The target was a DUF6984 domain-containing protein from the Chitinophagaceae. Its modelled binding site spanned several strands and neighboring loops, where aromatic side chains lay close to acidic ones.

Target sequence: MARPIKEEERALIAYLLTKVKDGQRYAIPDDVESLGEAGIQFTQKGEHAADLVEAEYTDSDGRAVFITLTANDAGALYELDLWKVDFSRLQSYPTPGEIRFEE

Starting nanobody (VHH): QWQLVESGGGLVQAGGSLRLSCTASGFTVSSAPTGWYRQTAGNEREWVAFILKSGSTFYADSVKGRFTISRDNAKNTVYLQMNSLKPEDTAVYYCAARNIILGVIYVYWGQGTPVTVSS

A model of the two together, with the target as the first chain:
């Protein structure tokens, strides 16, 4: 079921897109579907085609959280997935300043 | 339908090496992030290593430089090469895969393979 995007989600996605070549071409929808507890399924249409960004942050309990932002085969945003290594609930949603990228 | 089967555990002396295997069935291992975890009796499972769909790898601080995770797509298998083993590495080792199907997140665990490192 669709829901309004949260401001913290929009801020994260916008920041991640600054790391993507021509990232401004990707529209961030105002209405999204949840992917698990913390993630977003932007559309059910199409298939996963590209990983746009891989990133991570450290949750407030000290555990690593991996972040992937993807696109489908039509070139639209597909999923934002936040994944904690121990599969426990996220304690704190990341802010842009907390994000690290793999070198 | 999705299954993960670990193998390669056993008894090894400190300083030795083991290679663990995690063979997937029902899905392609390159289509899902896959990792290794370990657990001692009475404790929470501890994350050890992870490999993303892209092939990017990540390790817990306690195993960095000693353990290497890798993937063989032809055999549909993820490996954990464990070198310079210490008694503290004694645990049951589990592999896990995390997949997203039609917007739903699934986590699958293997049954575990025990590793004992003797001093």
């Amino acid at each position: 079921m669709a829901r309004p995007i949260k401001e913290e989600e929009r801020a994260l996605i916008a920041y991640l897109l600054t790391k993507v070549k021509d990232g401004q071409r990707y529209a961030i929808p105002d209405d999204v579907e949840s992917l698990g507890e913390a993630g977003i399924q932007f559309t059910q249409k199409g298939e996963h085609a590209a990983d746009l960004v891989e990133a991570e942050y450290t949750d407030s309990d000290g555990r690593a959280v991996f972040i992937t932002l993807t696109a489908n085969d039509a070139g639209a945003l597909y999923e934002l997935d936040l994944w904690k290594v121990d599969f426990s609930r996220l304690q704190s949603y990341p802010t842009p300043g907390e994000i690290r990228f793999e070198e | 339908q999705w299954q993960l089967v670990e193998s390669g555990g056993g008894l090894v002396q400190a300083g030795g090496s083991l290679r663990l295997s995690c063979t997937a069935s029902g899905f392609t291992v390159s289509s899902a992030p896959t990792g290794w975890y370990r657990q001692t009796a009475g404790n929470e499972r501890e994350w050890v290593a992870f490999i993303l769909k892209s092939g990017s790898t990540f390790y817990a601080d306690s195993v960095k430089g000693r353990f290497t995770i890798s993937r063989d797509n032809a055999k549909n298998t993820v490996y954990l090469q464990m070198n310079s083993l210490k008694p503290e590495d004694t645990a049951v080792y589990y592999c896990a895969a995390r997949n997203i199907i039609l917007g739903v997140i699934y986590v699958y665990w293997g049954q575990g393979t025990p590793v004992t490192v003797s001093s």

All structures and binding effects described here were computed, not measured. Residues are numbered sequentially along each chain, and every edit was made in the binder.

## Candidate 1: S54G+V107A

In the starting nanobody, S54 in CDR2 hydrogen-bonded to target E54, and V107 in CDR3 rested against target F87. With both shortened, predicted binding was much stronger, and this became the working design. G54 bonded to target E54 through the backbone, A107 kept its partner, and framework W47 gained contact with target A64. Glycine may have eased the CDR2 turn, though neither edit was tested alone.

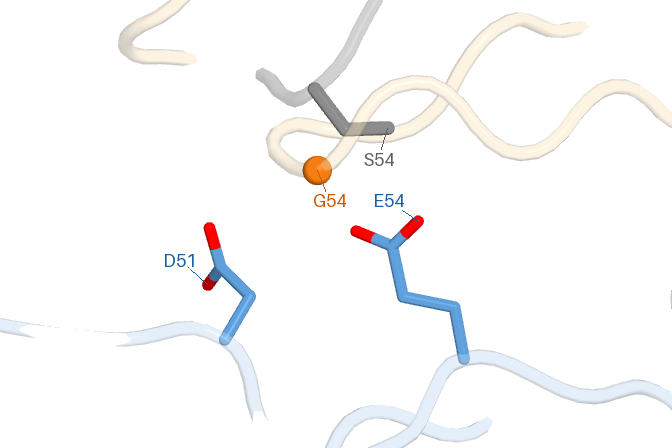
S54G beside target D51 and E54, with the old side chain in gray, the new residue in orange and the target in blue. Throughout, dashed lines are the polar contacts of just the one model drawn; the discussion ignores those that don't recur across predictions.

## Candidate 2: S56M+F58S+R98Y

In CDR2, S56 hydrogen-bonded to target E54, and F58 lay among target A55, E56, F66, F101 and E102. R98 in CDR3 formed a salt bridge with target D81. The candidate underperformed the working design by a wide margin in silico. M56 touched more residues but lost its hydrogen bonds, S58 reached only target E56 and F66, and Y98 gave up the salt bridge. Serine probably left the ring's niche underfilled.

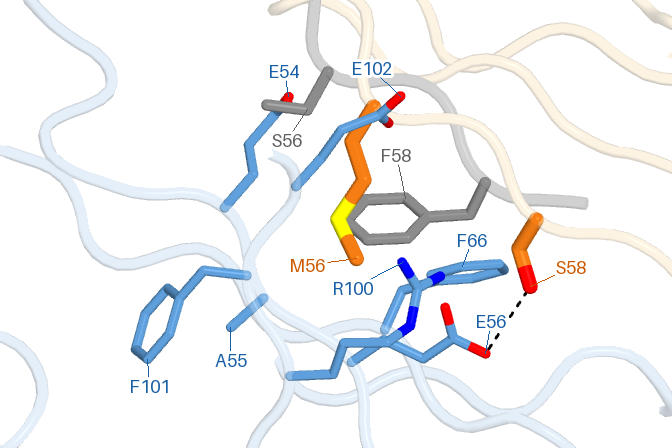
F58S and S56M among target E54, E56, F66 and E102.

## Candidate 3: L52V+F58M

L52 in CDR2 leaned on target E54 and F66, sharing the latter with binder F58. The edited nanobody was a far poorer predicted binder. Its pose shifted, V52 only grazed target D51 and T68, and M58 met just target E54 and F66. The original pair may have held CDR2 in register.

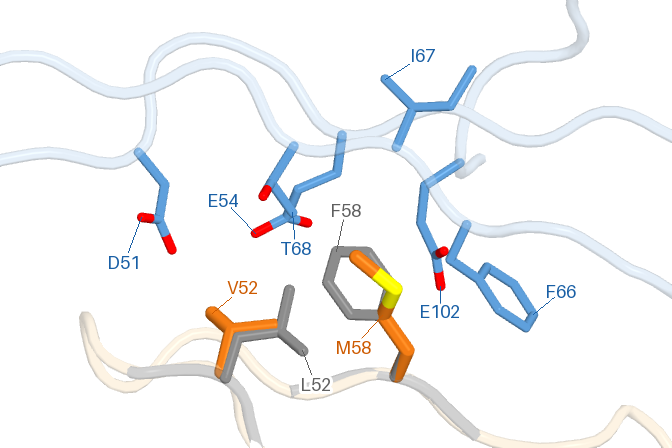
F58M and L52V near target D51, E54, F66 and T68, with the old binder overlaid on the new pose.

## Candidate 4: F50Y+I105L

F50 in CDR2 contacted target F66 and W83, while I105 in CDR3 touched target F87. These edits were predicted to destabilize the complex greatly. Both new residues kept those partners, but binder G55 lost its backbone bond to target E54, and F58 parted from target F101. The added hydroxyl may have nudged CDR2, although the contacts hardly explained so large a loss.

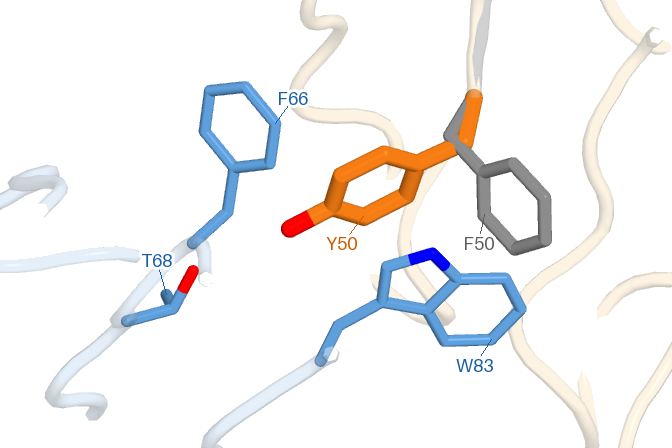
F50Y near target F66, T68 and W83, with the old binder overlaid on the new pose.

## Candidate 5: L52S+R98H

Binder L52 lay against target E54 and F66, and R98 spanned target D81, W83 and F87. Predicted binding was much weaker after their replacement. S52 hydrogen-bonded to target D51 and H98 to target W83, while G54 lost its backbone bond. The new polar contacts apparently could not repay the lost packing.

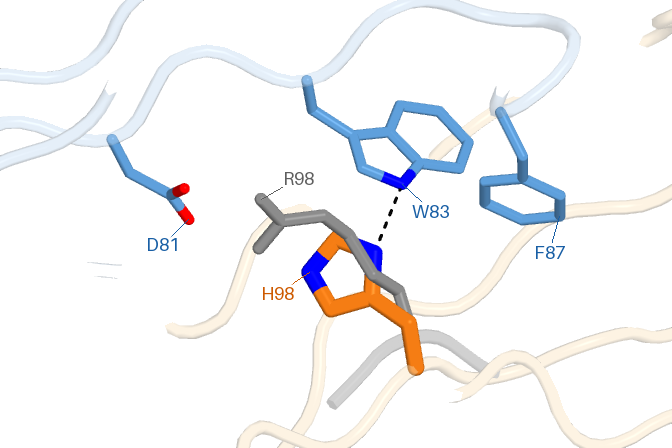
R98H near target D81, W83 and F87, with the old binder overlaid on the new pose.

## Candidate 6: K53R+G55N

K53 and G55 in CDR2 both made backbone hydrogen bonds to target E54. This candidate underperformed in silico. R53 kept its bond and added a salt bridge to target D51, but N55 merely brushed target E54 and E102. The turn may have needed glycine's flexibility more than another ion pair.

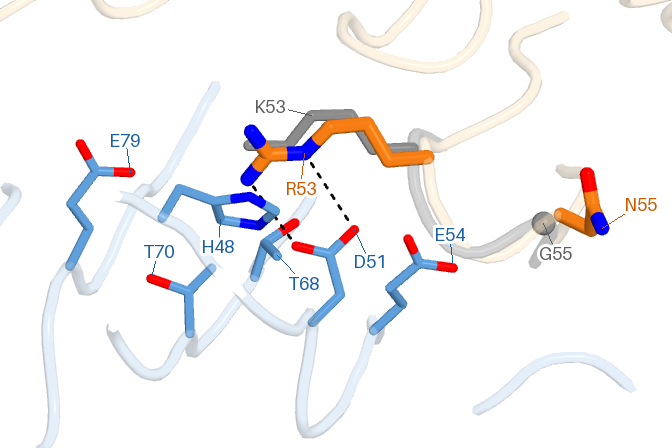
K53R and G55N near target H48, D51 and E54.

## Candidate 7: K53Q+R98L

Binder K53 had a backbone bond to target E54, while R98 paired with target D81 and lay along W83 and F87. The result was a better predicted binder and became the working design. Q53 preserved the backbone bond, and L98 retained both aromatic partners without the salt bridge. A nonpolar side chain plausibly suited those rings, since burying a charge is costly, but K53Q may also have contributed.

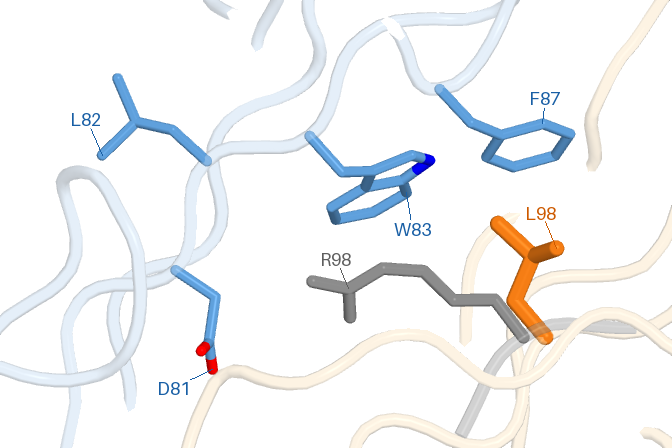
R98L beside target D81, W83 and F87.

## Candidate 8: F58R+L98R

Binder F58 occupied its niche beside target F66 and F101, and L98 touched target W83 and F87. With arginine at both positions, predicted binding was far weaker. R58 formed salt bridges with target E54, E56 and E102, and R98 regained target D81, but binder Q53 lost its backbone bond. The ion pairs probably did not offset the cost of shedding water and losing the ring.

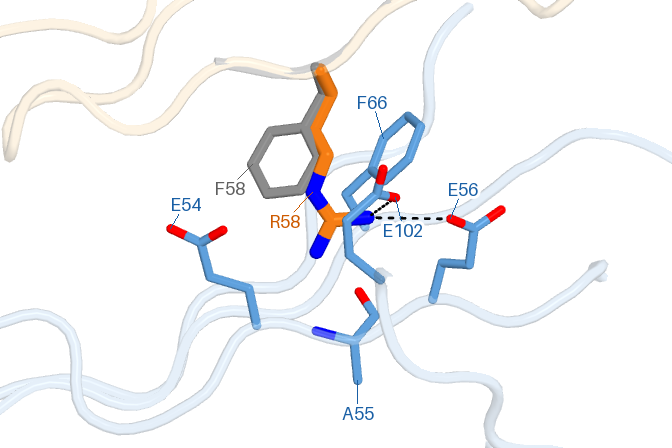
F58R among target E54, E56, F66 and E102, with the old binder overlaid on the new pose.

## Candidate 9: P33L+Q53D

P33 in CDR1 sat against target W83, and binder Q53 made a backbone bond to target E54. The pair of edits was predicted to destabilize the complex severely. L33 still met the tryptophan, whereas D53 placed a negative charge near target D51. Repulsion was a likely contributor.

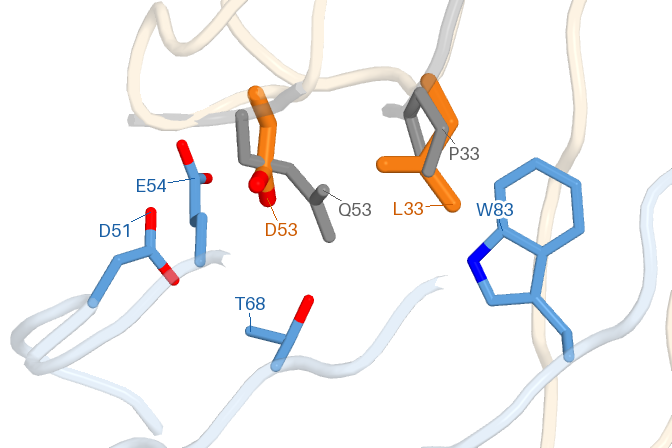
Q53D and P33L with target D51, E54 and W83.

## Candidate 10: L98I+A107W

Binder L98 and A107 both touched target F87, with L98 also reaching target W83. The candidate was a poorer predicted binder than the working design. W107 contacted both rings, but binder I98, Y37 and I105 no longer met target F87. The bulky indole may have crowded its neighbors away.

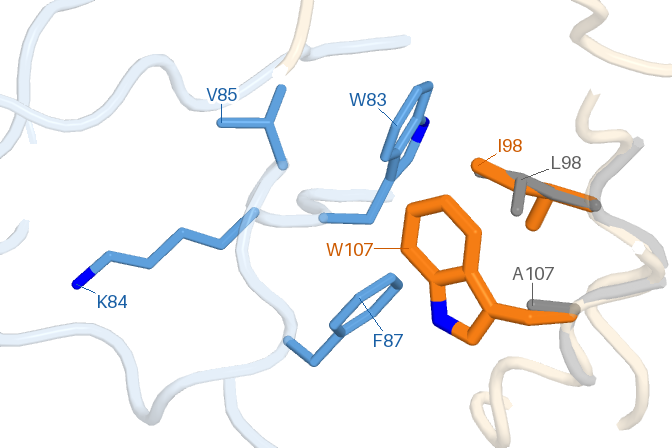
A107W and L98I beside target W83, V85 and F87.

## Candidate 11: F58T+L102F

Binder F58 nestled by target F66 and F101, and L102 in CDR3 touched target L35. This variant underperformed heavily in silico. It could not be placed reliably on the target, so its contacts were unknown. The loss was consistent with the earlier replacements of F58.

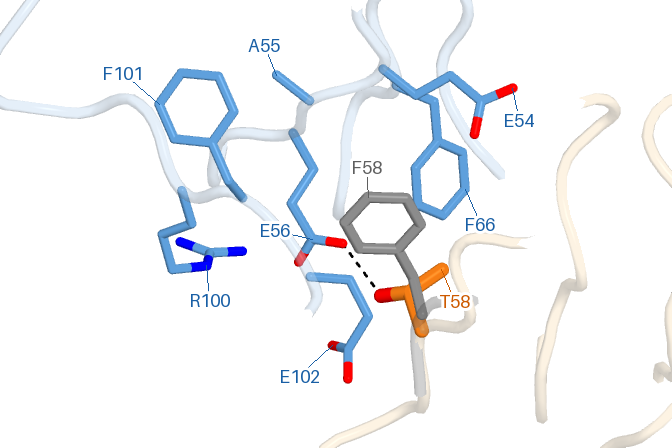
F58T with target E56, F66, F101 and E102.

## Candidate 12: T57Y+I105L

T57 in CDR2 held target E102 through backbone and side-chain hydrogen bonds, and binder I105 lay against target W83 and F87. Predicted binding became much weaker. Y57 kept only the backbone bond, while L105 retained both partners. Losing threonine's hydroxyl probably mattered, although I105L had also featured in candidate 4.

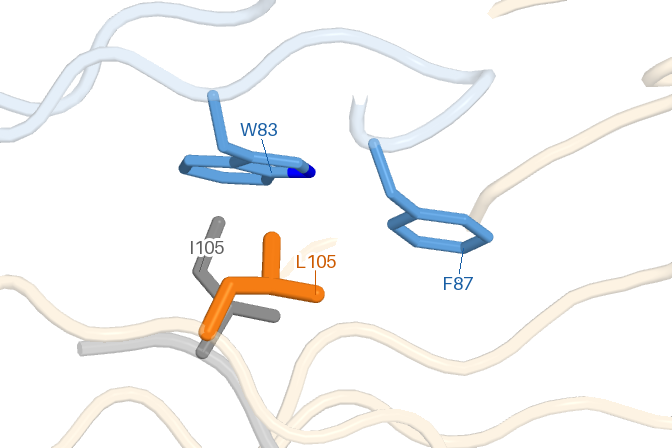
I105L beside target W83 and F87.

## Candidate 13: S56Y+L102T

The hydroxyl of binder S56 bonded to target E54, and L102 rested on target L35. Changing both gave a much poorer predicted binder. Y56 kept a backbone bond but lost the side-chain one, and T102 made no lasting contact. As with methionine, extra bulk at position 56 seemed no substitute for a well-placed hydroxyl.

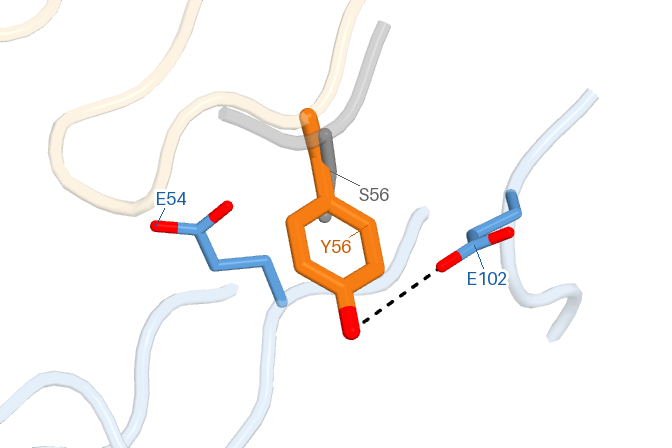
S56Y beside target E54 and E102.

## Candidate 14: Q53Y+L98F

Binder Q53 was backbone-bonded to target E54, and L98 adjoined target W83 and F87. In silico, the doubly aromatic variant greatly underperformed. Y53 added contact with target D51 and T68, and F98 kept both partners, but binder Y37 lost target F87 and binder F58 lost target E102. The larger side chains may have disturbed the surrounding fit.

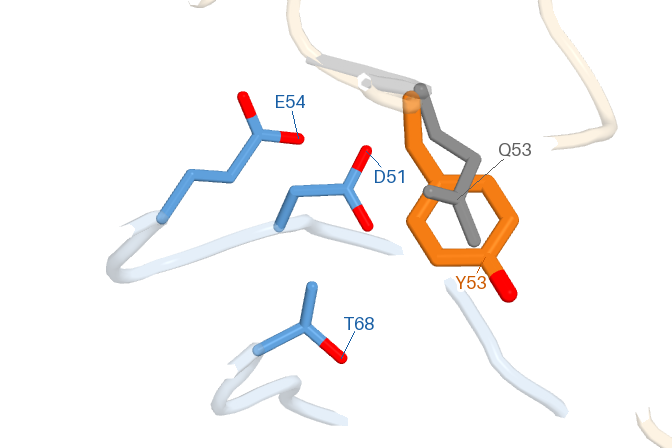
Q53Y near target D51, E54 and T68.

## Candidate 15: F50V+L98V+A107V

Binder F50 touched target F66, L98 met target W83 and F87, and A107 shared the latter. The three valines were predicted to stabilize the complex and were carried into the working design. V50 reached both target F66 and W83, V98 and V107 kept their partners, and binder L52 regained target F66. Compact side chains may have fitted together better around the rings, though no single edit could be credited.

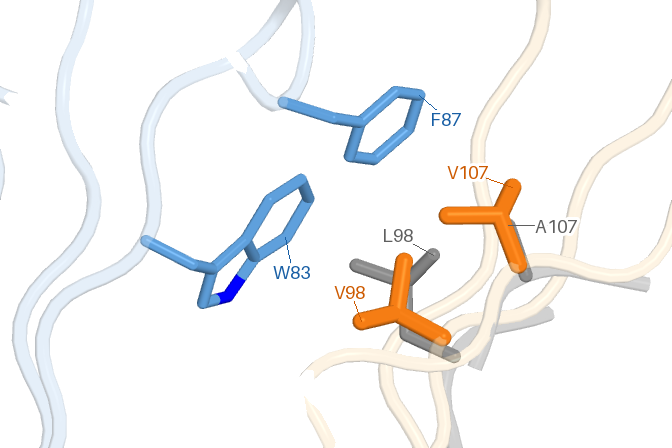
L98V and A107V beside target W83 and F87.

## Candidate 16: L52M+L102R

Binder L52 contacted target E54 and F66, while L102 now only skimmed target L35 and G36. Predicted binding was essentially unchanged, and the edits were not kept. M52 preserved leucine's contacts, and R102 gained a salt bridge to target E33 and a hydrogen bond to target Q41. Methionine seemed an adequate stand-in, and polar contacts at the rim may have been worth little in competition with water.

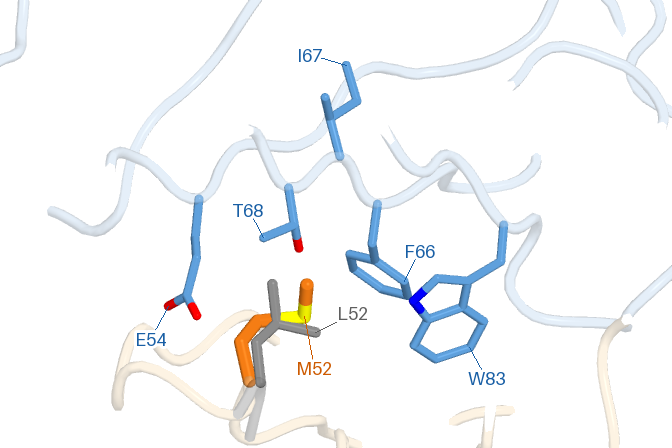
L52M near target E54, F66 and W83.

## Candidate 17: P33N+I100V

Binder P33 touched target W83, and I100 in CDR3 lay against target D81 and W83. The candidate performed about as well in silico as the working design, which was retained. Both new residues kept those contacts, and binder Q53 gained a hydrogen bond to target D51. The two positions apparently tolerated modest changes in shape.

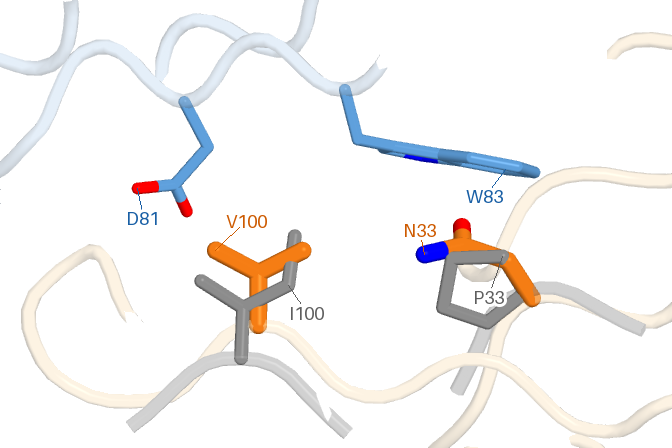
I100V and P33N beside target D81 and W83.

## The resulting design

Candidate 15 was the best overall and a far better predicted binder than the start. It carried F50V+K53Q+S54G+R98V, with position 107 back at valine.

Final sequence: QWQLVESGGGLVQAGGSLRLSCTASGFTVSSAPTGWYRQTAGNEREWVAVILQGGSTFYADSVKGRFTISRDNAKNTVYLQMNSLKPEDTAVYYCAAVNIILGVIYVYWGQGTPVTVSS

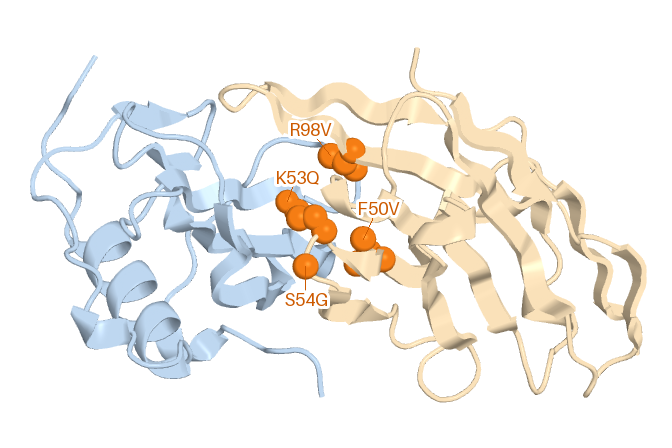
The whole final complex, with the target in pale blue, the binder in pale orange and side chains that differ from the start as orange spheres.

Because edits always came in groups, preferences at single positions remained inferences. Along target E54 and E102, the predictions favored a hydrogen-bonding CDR2, with neutral Q53, glycines at 54 and 55, and the small hydroxyl side chains of S56 and T57. Beside target F66, they favored leucine or methionine at binder position 52 and phenylalanine at 58, whose every replacement accompanied a large predicted loss.

Around target W83 and F87, the predictions favored compact aliphatic binder residues: valine at 50, valine or leucine at 98, isoleucine at 105, and alanine or valine at 107. Framework Y37, W47 and W109 completed the surface over target V85 and F87. The predictions disfavored designs with a negative charge near target D51, aromatic bulk at binder positions 98 or 107, or salt bridges gained at the expense of close packing and backbone hydrogen bonds.